# Side-chain replacements in a nanobody against an archaeal DUF167 protein

The starting design was a nanobody (VHH) that had no reliably modelled position on its target, a DUF167 domain-containing protein from Archaea. All structures and effects on binding described here came from computation rather than experiment.

Target sequence: MRLKIKIHPSSSQEKILKISECEFEVWIKEKPIDGKANDSLEKFLKNYFKSKVKVIHGFTSRNKIVEVED

Starting nanobody: QVQLVESGGGLVQAGDSLRLSCAASGRTSSDAIMGWFRQALGKEREFVAVILLSDDTTYYTDSVKGRFTISRDNAKNTVYLQMNSLKPEDTAVYYCARFDDGNPFVNVLKNDMDYWGQGTQVTVSS

The predicted pose of the binder on its target:
């Protein structure tokens, strides 16, 4: 399952806003400039979906596509 | 505690416009999410539009895209819903809603907001 994610890095909170079945906004604490934002996003979404999550597009963009295994 | 007060509802004809206002009393956070939901008679309350106060990103339910615009005025702590090209199916009680810091998992499809207004009636006659 592929999801559109817009991330808000360097946030004071971690949270997920679900807009539709395939569209989310995600706040993460990690800063974008050291490359750790994707790892934090995948870990946070893995805990949310209880499934493997991989960023597949937008590795350096706030607008990402992730793949969630069923 | 946050209080939300809606205004601007009324009776209009199909094709008309209305502007709803939601004045919030209390502190706003930079991460707050505000929005509009509506409930037609005999139906569950549904998401209409949300705005992310952190960066003014907006989302709309499909049936209102291109017709409704959510916006805000930070100086007045107020959120607006401009409703153009109104249709009879837009008839509902419109609720302002706000999420600050409750559950970190907000699902607008399940009405997961912290605060709700009293609602304002919008009636669109054919």
């Amino acid at each position: 399952m592929r999801l559109k994610i817009k991330i808000h890095p360097s946030s004071s909170q971690e949270k997920i806003l679900k807009i539709s079945e395939c569209e989310f906004e995600v706040w993460i604490k990690e800063k974008p400039i050291d490359g750790k934002a994707n790892d934090s996003l995948e870990k946070f979404l893995k805990n949310y979906f209880k499934s493997k999550v991989k960023v597949i597009h937008g590795f350096t963009s706030r607008n990402k596509i992730v793949e969630v295994e069923d | 505690q946050v209080q939300l007060v809606e205004s601007g509802g009324g009776l209009v004809q199909a094709g008309d416009s209305l502007r709803l206002s939601c004045a919030a009393s209390g502190r706003t956070s930079s991460d707050a999410i505000m929005g509009w939901f509506r409930q037609a008679l005999g139906k569950e309350r549904e998401f209409v539009a949300v705005i992310l106060l952190s960066d003014d990103t907006t989302y709309y339910t499909d049936s209102v895209k291109g017709r409704f615009t959510i916006s805000r005025d930070n100086a007045k702590n107020t959120v607006y819903l401009q409703m153009n090209s109104l249709k009879p199916e837009d008839t509902a009680v419109y609720y302002c809603a706000r999420f600050d810091d409750g559950n970190p998992f907000v699902n607008v499809l399940k009405n997961d907001m912290d605060y709700w207004g009293q609602g304002t009636q919008v009636t669109v006659s054919s």

Residues are numbered sequentially along each chain, without an antibody numbering scheme. Each trial was compared with the parent, the best design up to that point.

## Trial 1: D55H

In the binder's CDR2, acidic D55 became histidine. Without a settled pose, the aspartate had no assignable partner. The result was a predicted loss. The variant could not be placed with confidence either, so contacts offered no explanation.

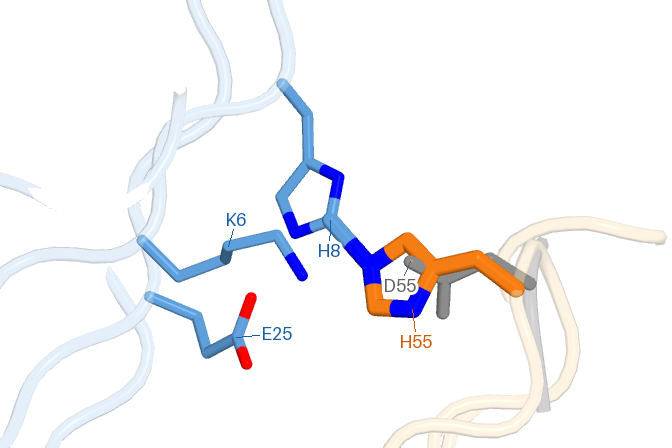
D55H near target K6, H8 and E25, with the old side chain in gray, the new one in orange and target residues in blue. Dashes in these pictures mark polar contacts in a single prediction; some don't hold up in repeat predictions, and the text doesn't count them.

## Trial 2: T57D

T57, also in CDR2 and without known contacts, was replaced by negatively charged aspartate. This variant scored below the parent. Its placement remained uncertain, leaving the cause unknown.

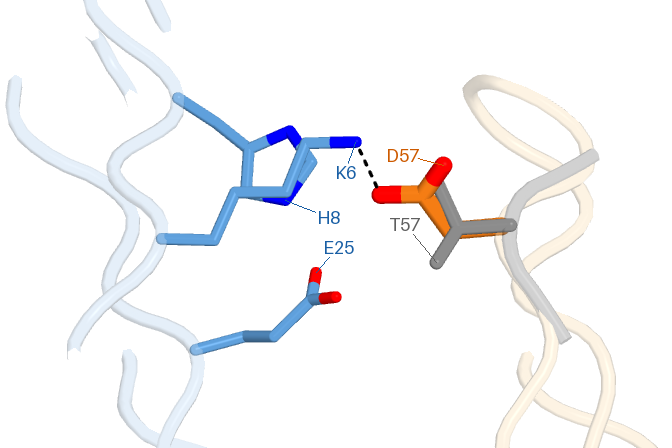
T57D with target K6, H8 and E25.

## Trial 3: D31Y

A large aromatic tyrosine replaced CDR1 residue D31, whose partners were likewise undefined. The replacement was predicted to diminish binding. No dependable pose emerged to show whether added bulk or lost charge mattered.

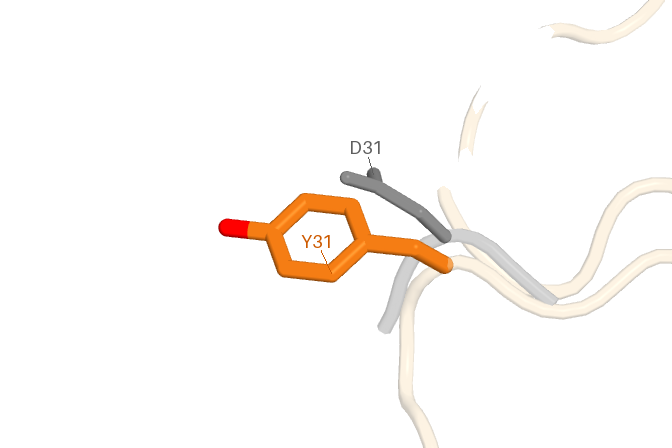
D31Y, with the old binder laid onto the new pose and no target residue close enough to draw.

## Trial 4: N107D

In CDR3, N107 had no established contact. Aspartate kept its approximate shape while adding a negative charge. Predicted binding was essentially unchanged, the pose stayed unresolved, and the replacement was not kept.

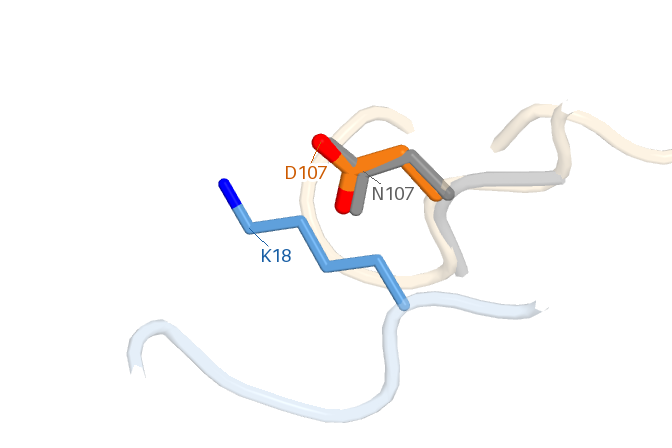
N107D with target K18.

## Trial 5: L109R

Hydrophobic L109 in CDR3, another residue with no defined partner, became a long, positively charged arginine. A predicted loss followed. The complex was still too uncertain to suggest why.

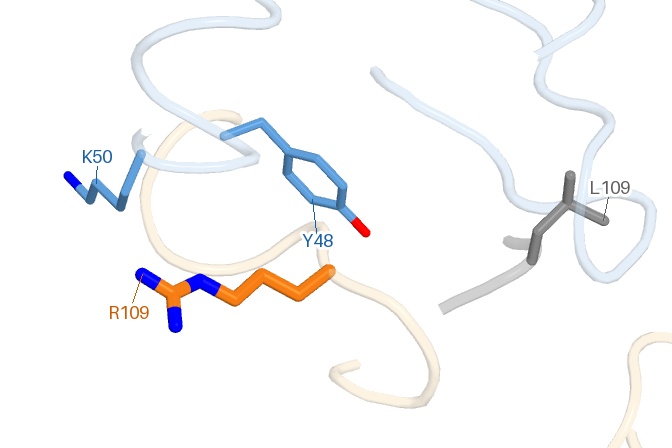
L109R with target Y48 and K50, the old binder laid onto the new pose.

## Trial 6: F99Y

Replacing CDR3 residue F99, which had no assignable contacts, with tyrosine added a hydroxyl to its ring. The variant scored about level with the parent and still lacked a reliable pose. The starting design remained the parent.

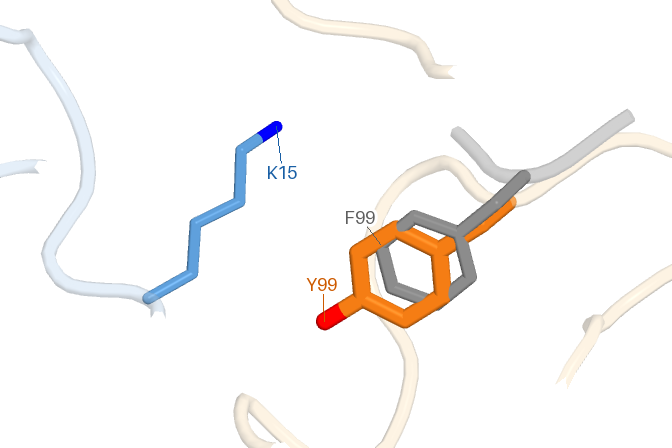
F99Y with target K15.

## Trial 7: F99Y and V106I

Here F99Y was combined with V106I, which lengthened a branched hydrophobic side chain in CDR3. Neither original residue had a known partner. The pair gave a predicted gain and became the new parent.

A credible pose now appeared. Binder Y99 rested against target K15, while binder I106 packed against target K15 and L17 and formed backbone-to-backbone hydrogen bonds with I16 and K18. This pattern suggested that CDR3 paired with the edge of a target strand. Since F99Y alone had made little difference, V106I supplied the gain in this background, perhaps by covering L17 and the hydrocarbon stem of K15 more fully. Whether it needed Y99 was untested.

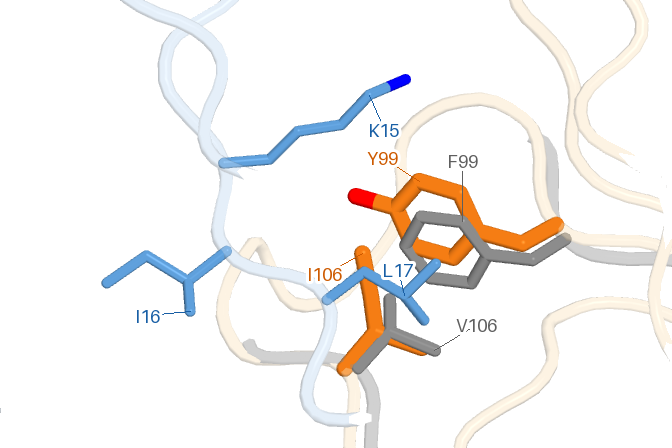
V106I and F99Y with target K15, I16 and L17.

## Trial 8: P104F

Phenylalanine replaced CDR3 residue P104, which had packed against target K15 and shared a backbone hydrogen bond with I16. The variant scored far below the parent and lost its defined pose. Proline restricts backbone rotation, so it may have held the loop in a shape suited to strand pairing.

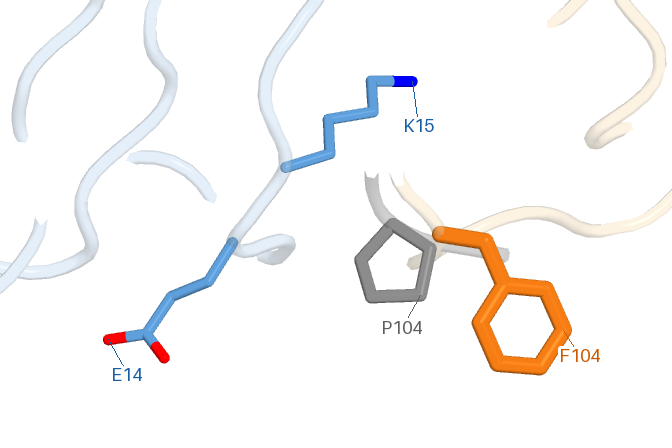
P104F with target E14 and K15.

## Trial 9: I106Y

Binder I106, lying against target K15 and L17 with its backbone bonded to I16 and K18, became tyrosine. The predicted loss was large, and the binder could no longer be placed reliably. With valine and tyrosine both faring worse than isoleucine, the site seemed to need a close fit, which a bulky ring might have disrupted.

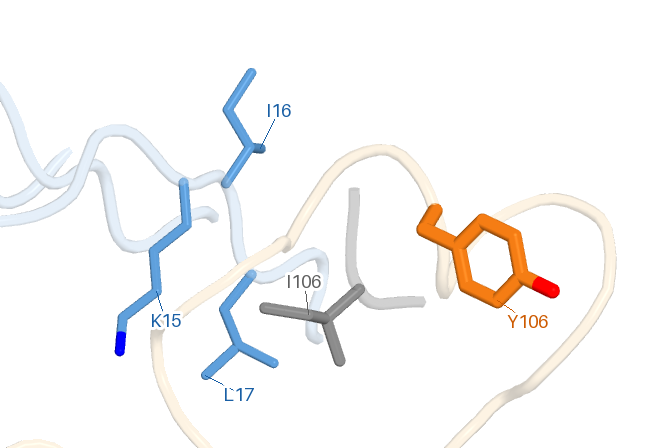
I106Y with target K15, I16 and L17, the variant laid onto the parent's pose.

## Trial 10: Y99E

Binder Y99 had packed against target K15. Its replacement, glutamate, carried a charge opposite to that of the lysine. The change was predicted to diminish binding.

E99 made no persistent target contact. Binder D100 also lost a backbone hydrogen bond to target Q13, and binder F105 lost its packing against F44. The ring had probably supported the surrounding loop, and a potential charge pair was no substitute.

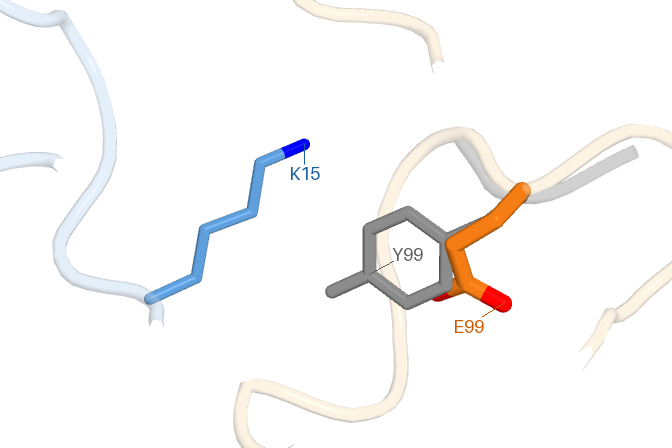
Y99E with target K15.

## Trial 11: Y59R

Arginine replaced CDR2 residue Y59, which had packed against target I19 and E25 and hydrogen-bonded to E25. This replacement was predicted to boost binding and was carried forward.

R59 kept the I19 contact and formed a salt bridge with E25. Elsewhere, binder framework residue F47 gained packing against target I19, and binder L109 against S20. Arginine probably suited the site because its hydrocarbon stem could cover I19 while its charged tip met the glutamate.

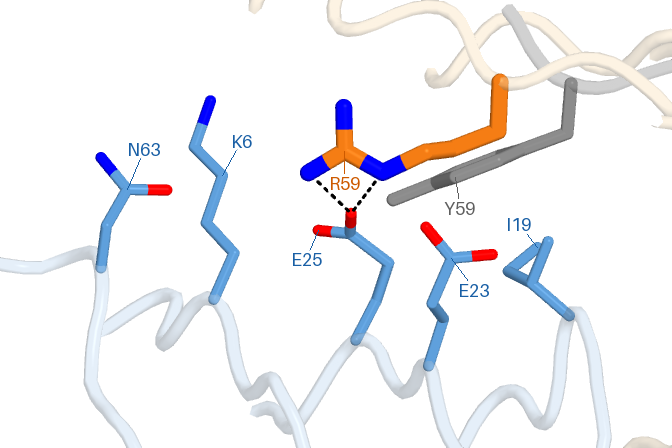
Y59R with target K6, I19, E23, E25 and N63.

## Trial 12: Y99V

In this parent, binder Y99 only grazed target K15. It was replaced by the smaller valine. The variant scored far below the parent and had no dependable pose. So light a contact could hardly explain the loss. As with glutamate, removing the aromatic ring may have deprived CDR3 of structural support.

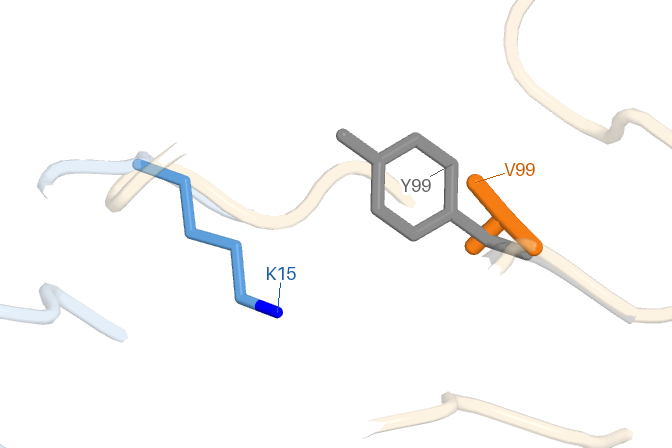
Y99V with target K15, the variant laid onto the parent's pose.

## Trial 13: P104G

Binder P104, still packed against target K15 and backbone-bonded to I16, became glycine, the most flexible residue. A large predicted loss resulted, and the pose became uncertain. Both a larger and a smaller residue had now fared poorly, pointing to proline's constrained shape as the likely requirement.

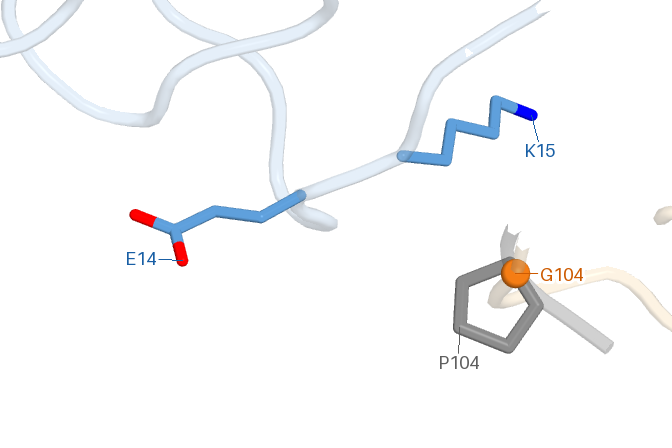
P104G with target E14 and K15.

## Trial 14: F105Y

CDR3 residue F105 had packed against target I16 and the helical residues F44 and Y48. It was replaced by tyrosine. The variant scored above the parent and took its place.

Y105 retained the I16 and Y48 contacts but not the one with F44, and no new hydrogen bond appeared. The ring still suited this hydrophobic patch, but the contacts did not explain the hydroxyl's advantage.

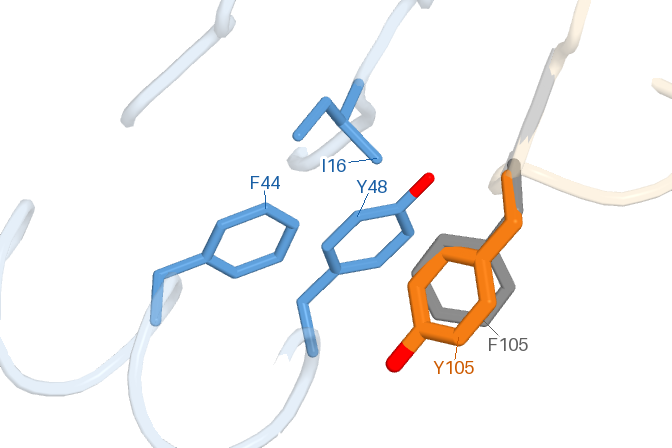
F105Y with target I16, F44 and Y48.

## Trial 15: R59Y and P104W

Binder R59 reverted to tyrosine, and P104 became tryptophan. R59 had packed against target I19 and formed a salt bridge with E25, though it lay near the similarly charged K6. P104 had contacted target K15 and the I16 backbone.

Together the replacements were predicted to diminish binding sharply, and no reliable pose remained. Earlier trials had favored both arginine at 59 and proline at 104, so both changes plausibly contributed, in unknown shares.

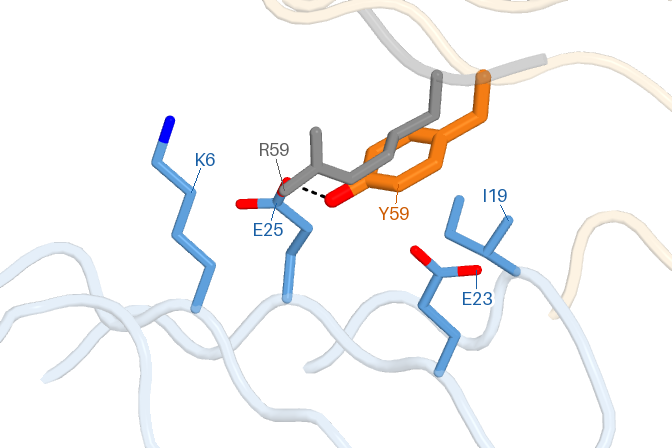
R59Y with target K6, I19, E23 and E25.

## Trial 16: I33F and N103R

CDR1 residue I33, which had packed against target W27, became phenylalanine. CDR3 residue N103, which had no lasting target contact, became arginine. The combination scored far below the parent.

F33 reached target K15 and L17 as well as W27, while R103 found no stable partner. Binder D31 gained a salt bridge with target K15, D55 a hydrogen bond to W27, and T57 packing against H8. However, D31 lost its hydrogen bond to target S12 and its backbone hydrogen bond to K15, and binder L52 lost contact with E25. The interface had apparently shifted into a less favorable arrangement, for which neither replacement could be singled out.

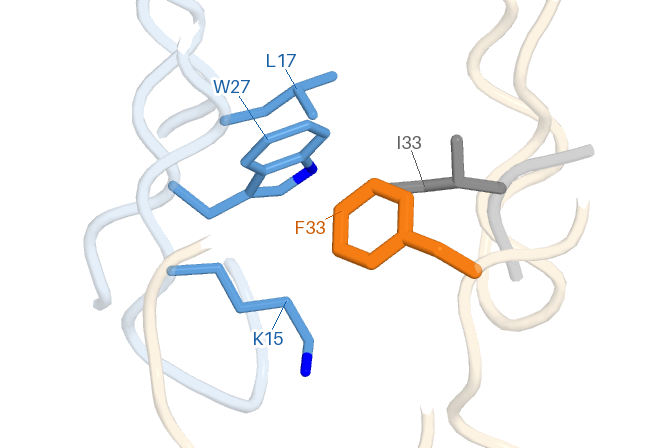
I33F with target K15, L17 and W27.

## Trial 17: D101G

Glycine replaced CDR3 residue D101, which had made no consistent contact with the target. The outcome was a large predicted loss.

G101 also lacked a partner. Binder T57 gained packing against target W27, and V108 against L17, but the D31 bonds to target S12 and K15 and the L52 contact with E25 again disappeared. The aspartate may have organized the loop, or glycine may have loosened it, with effects reaching CDR1 and CDR2.

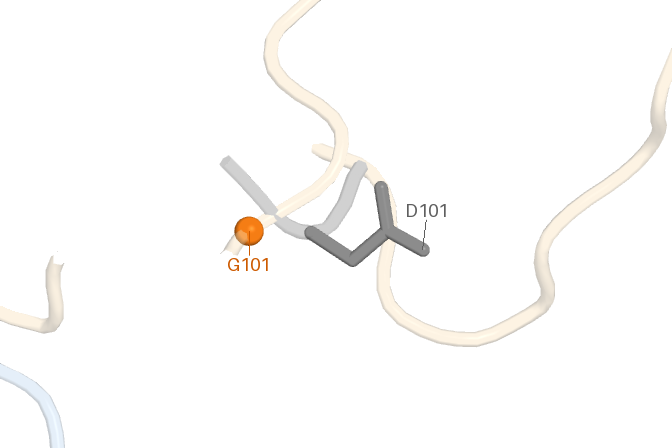
D101G, with no target residue close enough to draw.

## The final design

The best design, from trial 14, carried Y59R, F99Y, F105Y and V106I. It scored far above the start, and its interface was predicted with moderate confidence.

Final nanobody: QVQLVESGGGLVQAGDSLRLSCAASGRTSSDAIMGWFRQALGKEREFVAVILLSDDTTRYTDSVKGRFTISRDNAKNTVYLQMNSLKPEDTAVYYCARYDDGNPYINVLKNDMDYWGQGTQVTVSS

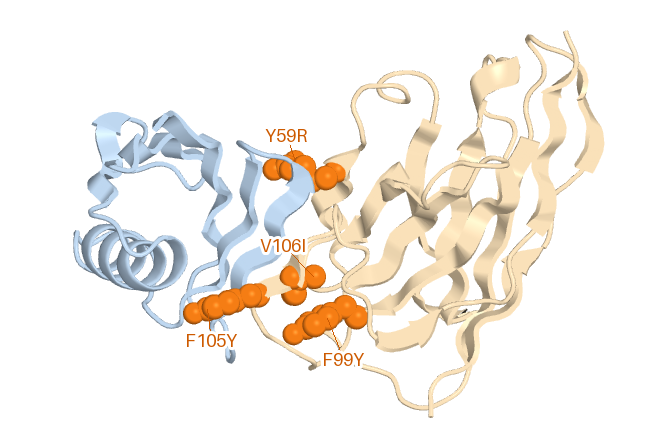
The final complex, with the target in pale blue, the binder in pale orange and side chains differing from the start as orange spheres.

## What this target wants from a binder

The predictions favored a CDR3 paired with the target strand around K15 to I19, with binder P104, I106 and V108 supplying backbone hydrogen bonds. They preferred rigid proline at 104, tyrosine at 105 against target I16 and Y48, and isoleucine at 106 against K15 and L17. An aromatic ring at 99 appeared important despite its limited contact. In CDR2, arginine at 59 suited the neighboring target residues I19 and E25.

Other modelled contacts were less directly tested. Hydrophobic binder residues I33 and L52 covered target W27, while F47 and V108 met I19. Binder N107 and L109 rested against target K18 and S20. Polar binder residues D31, D55 and T57 hydrogen-bonded to target S12, H8 and K6, respectively.

The predictions disfavored replacing P104, removing the ring at 99, placing tyrosine at 106, introducing glycine at 101 and combining I33F with N103R. Across these trials, they favored preserving the loop's apparent shape, including residues with little direct contact, over simply adding bulk.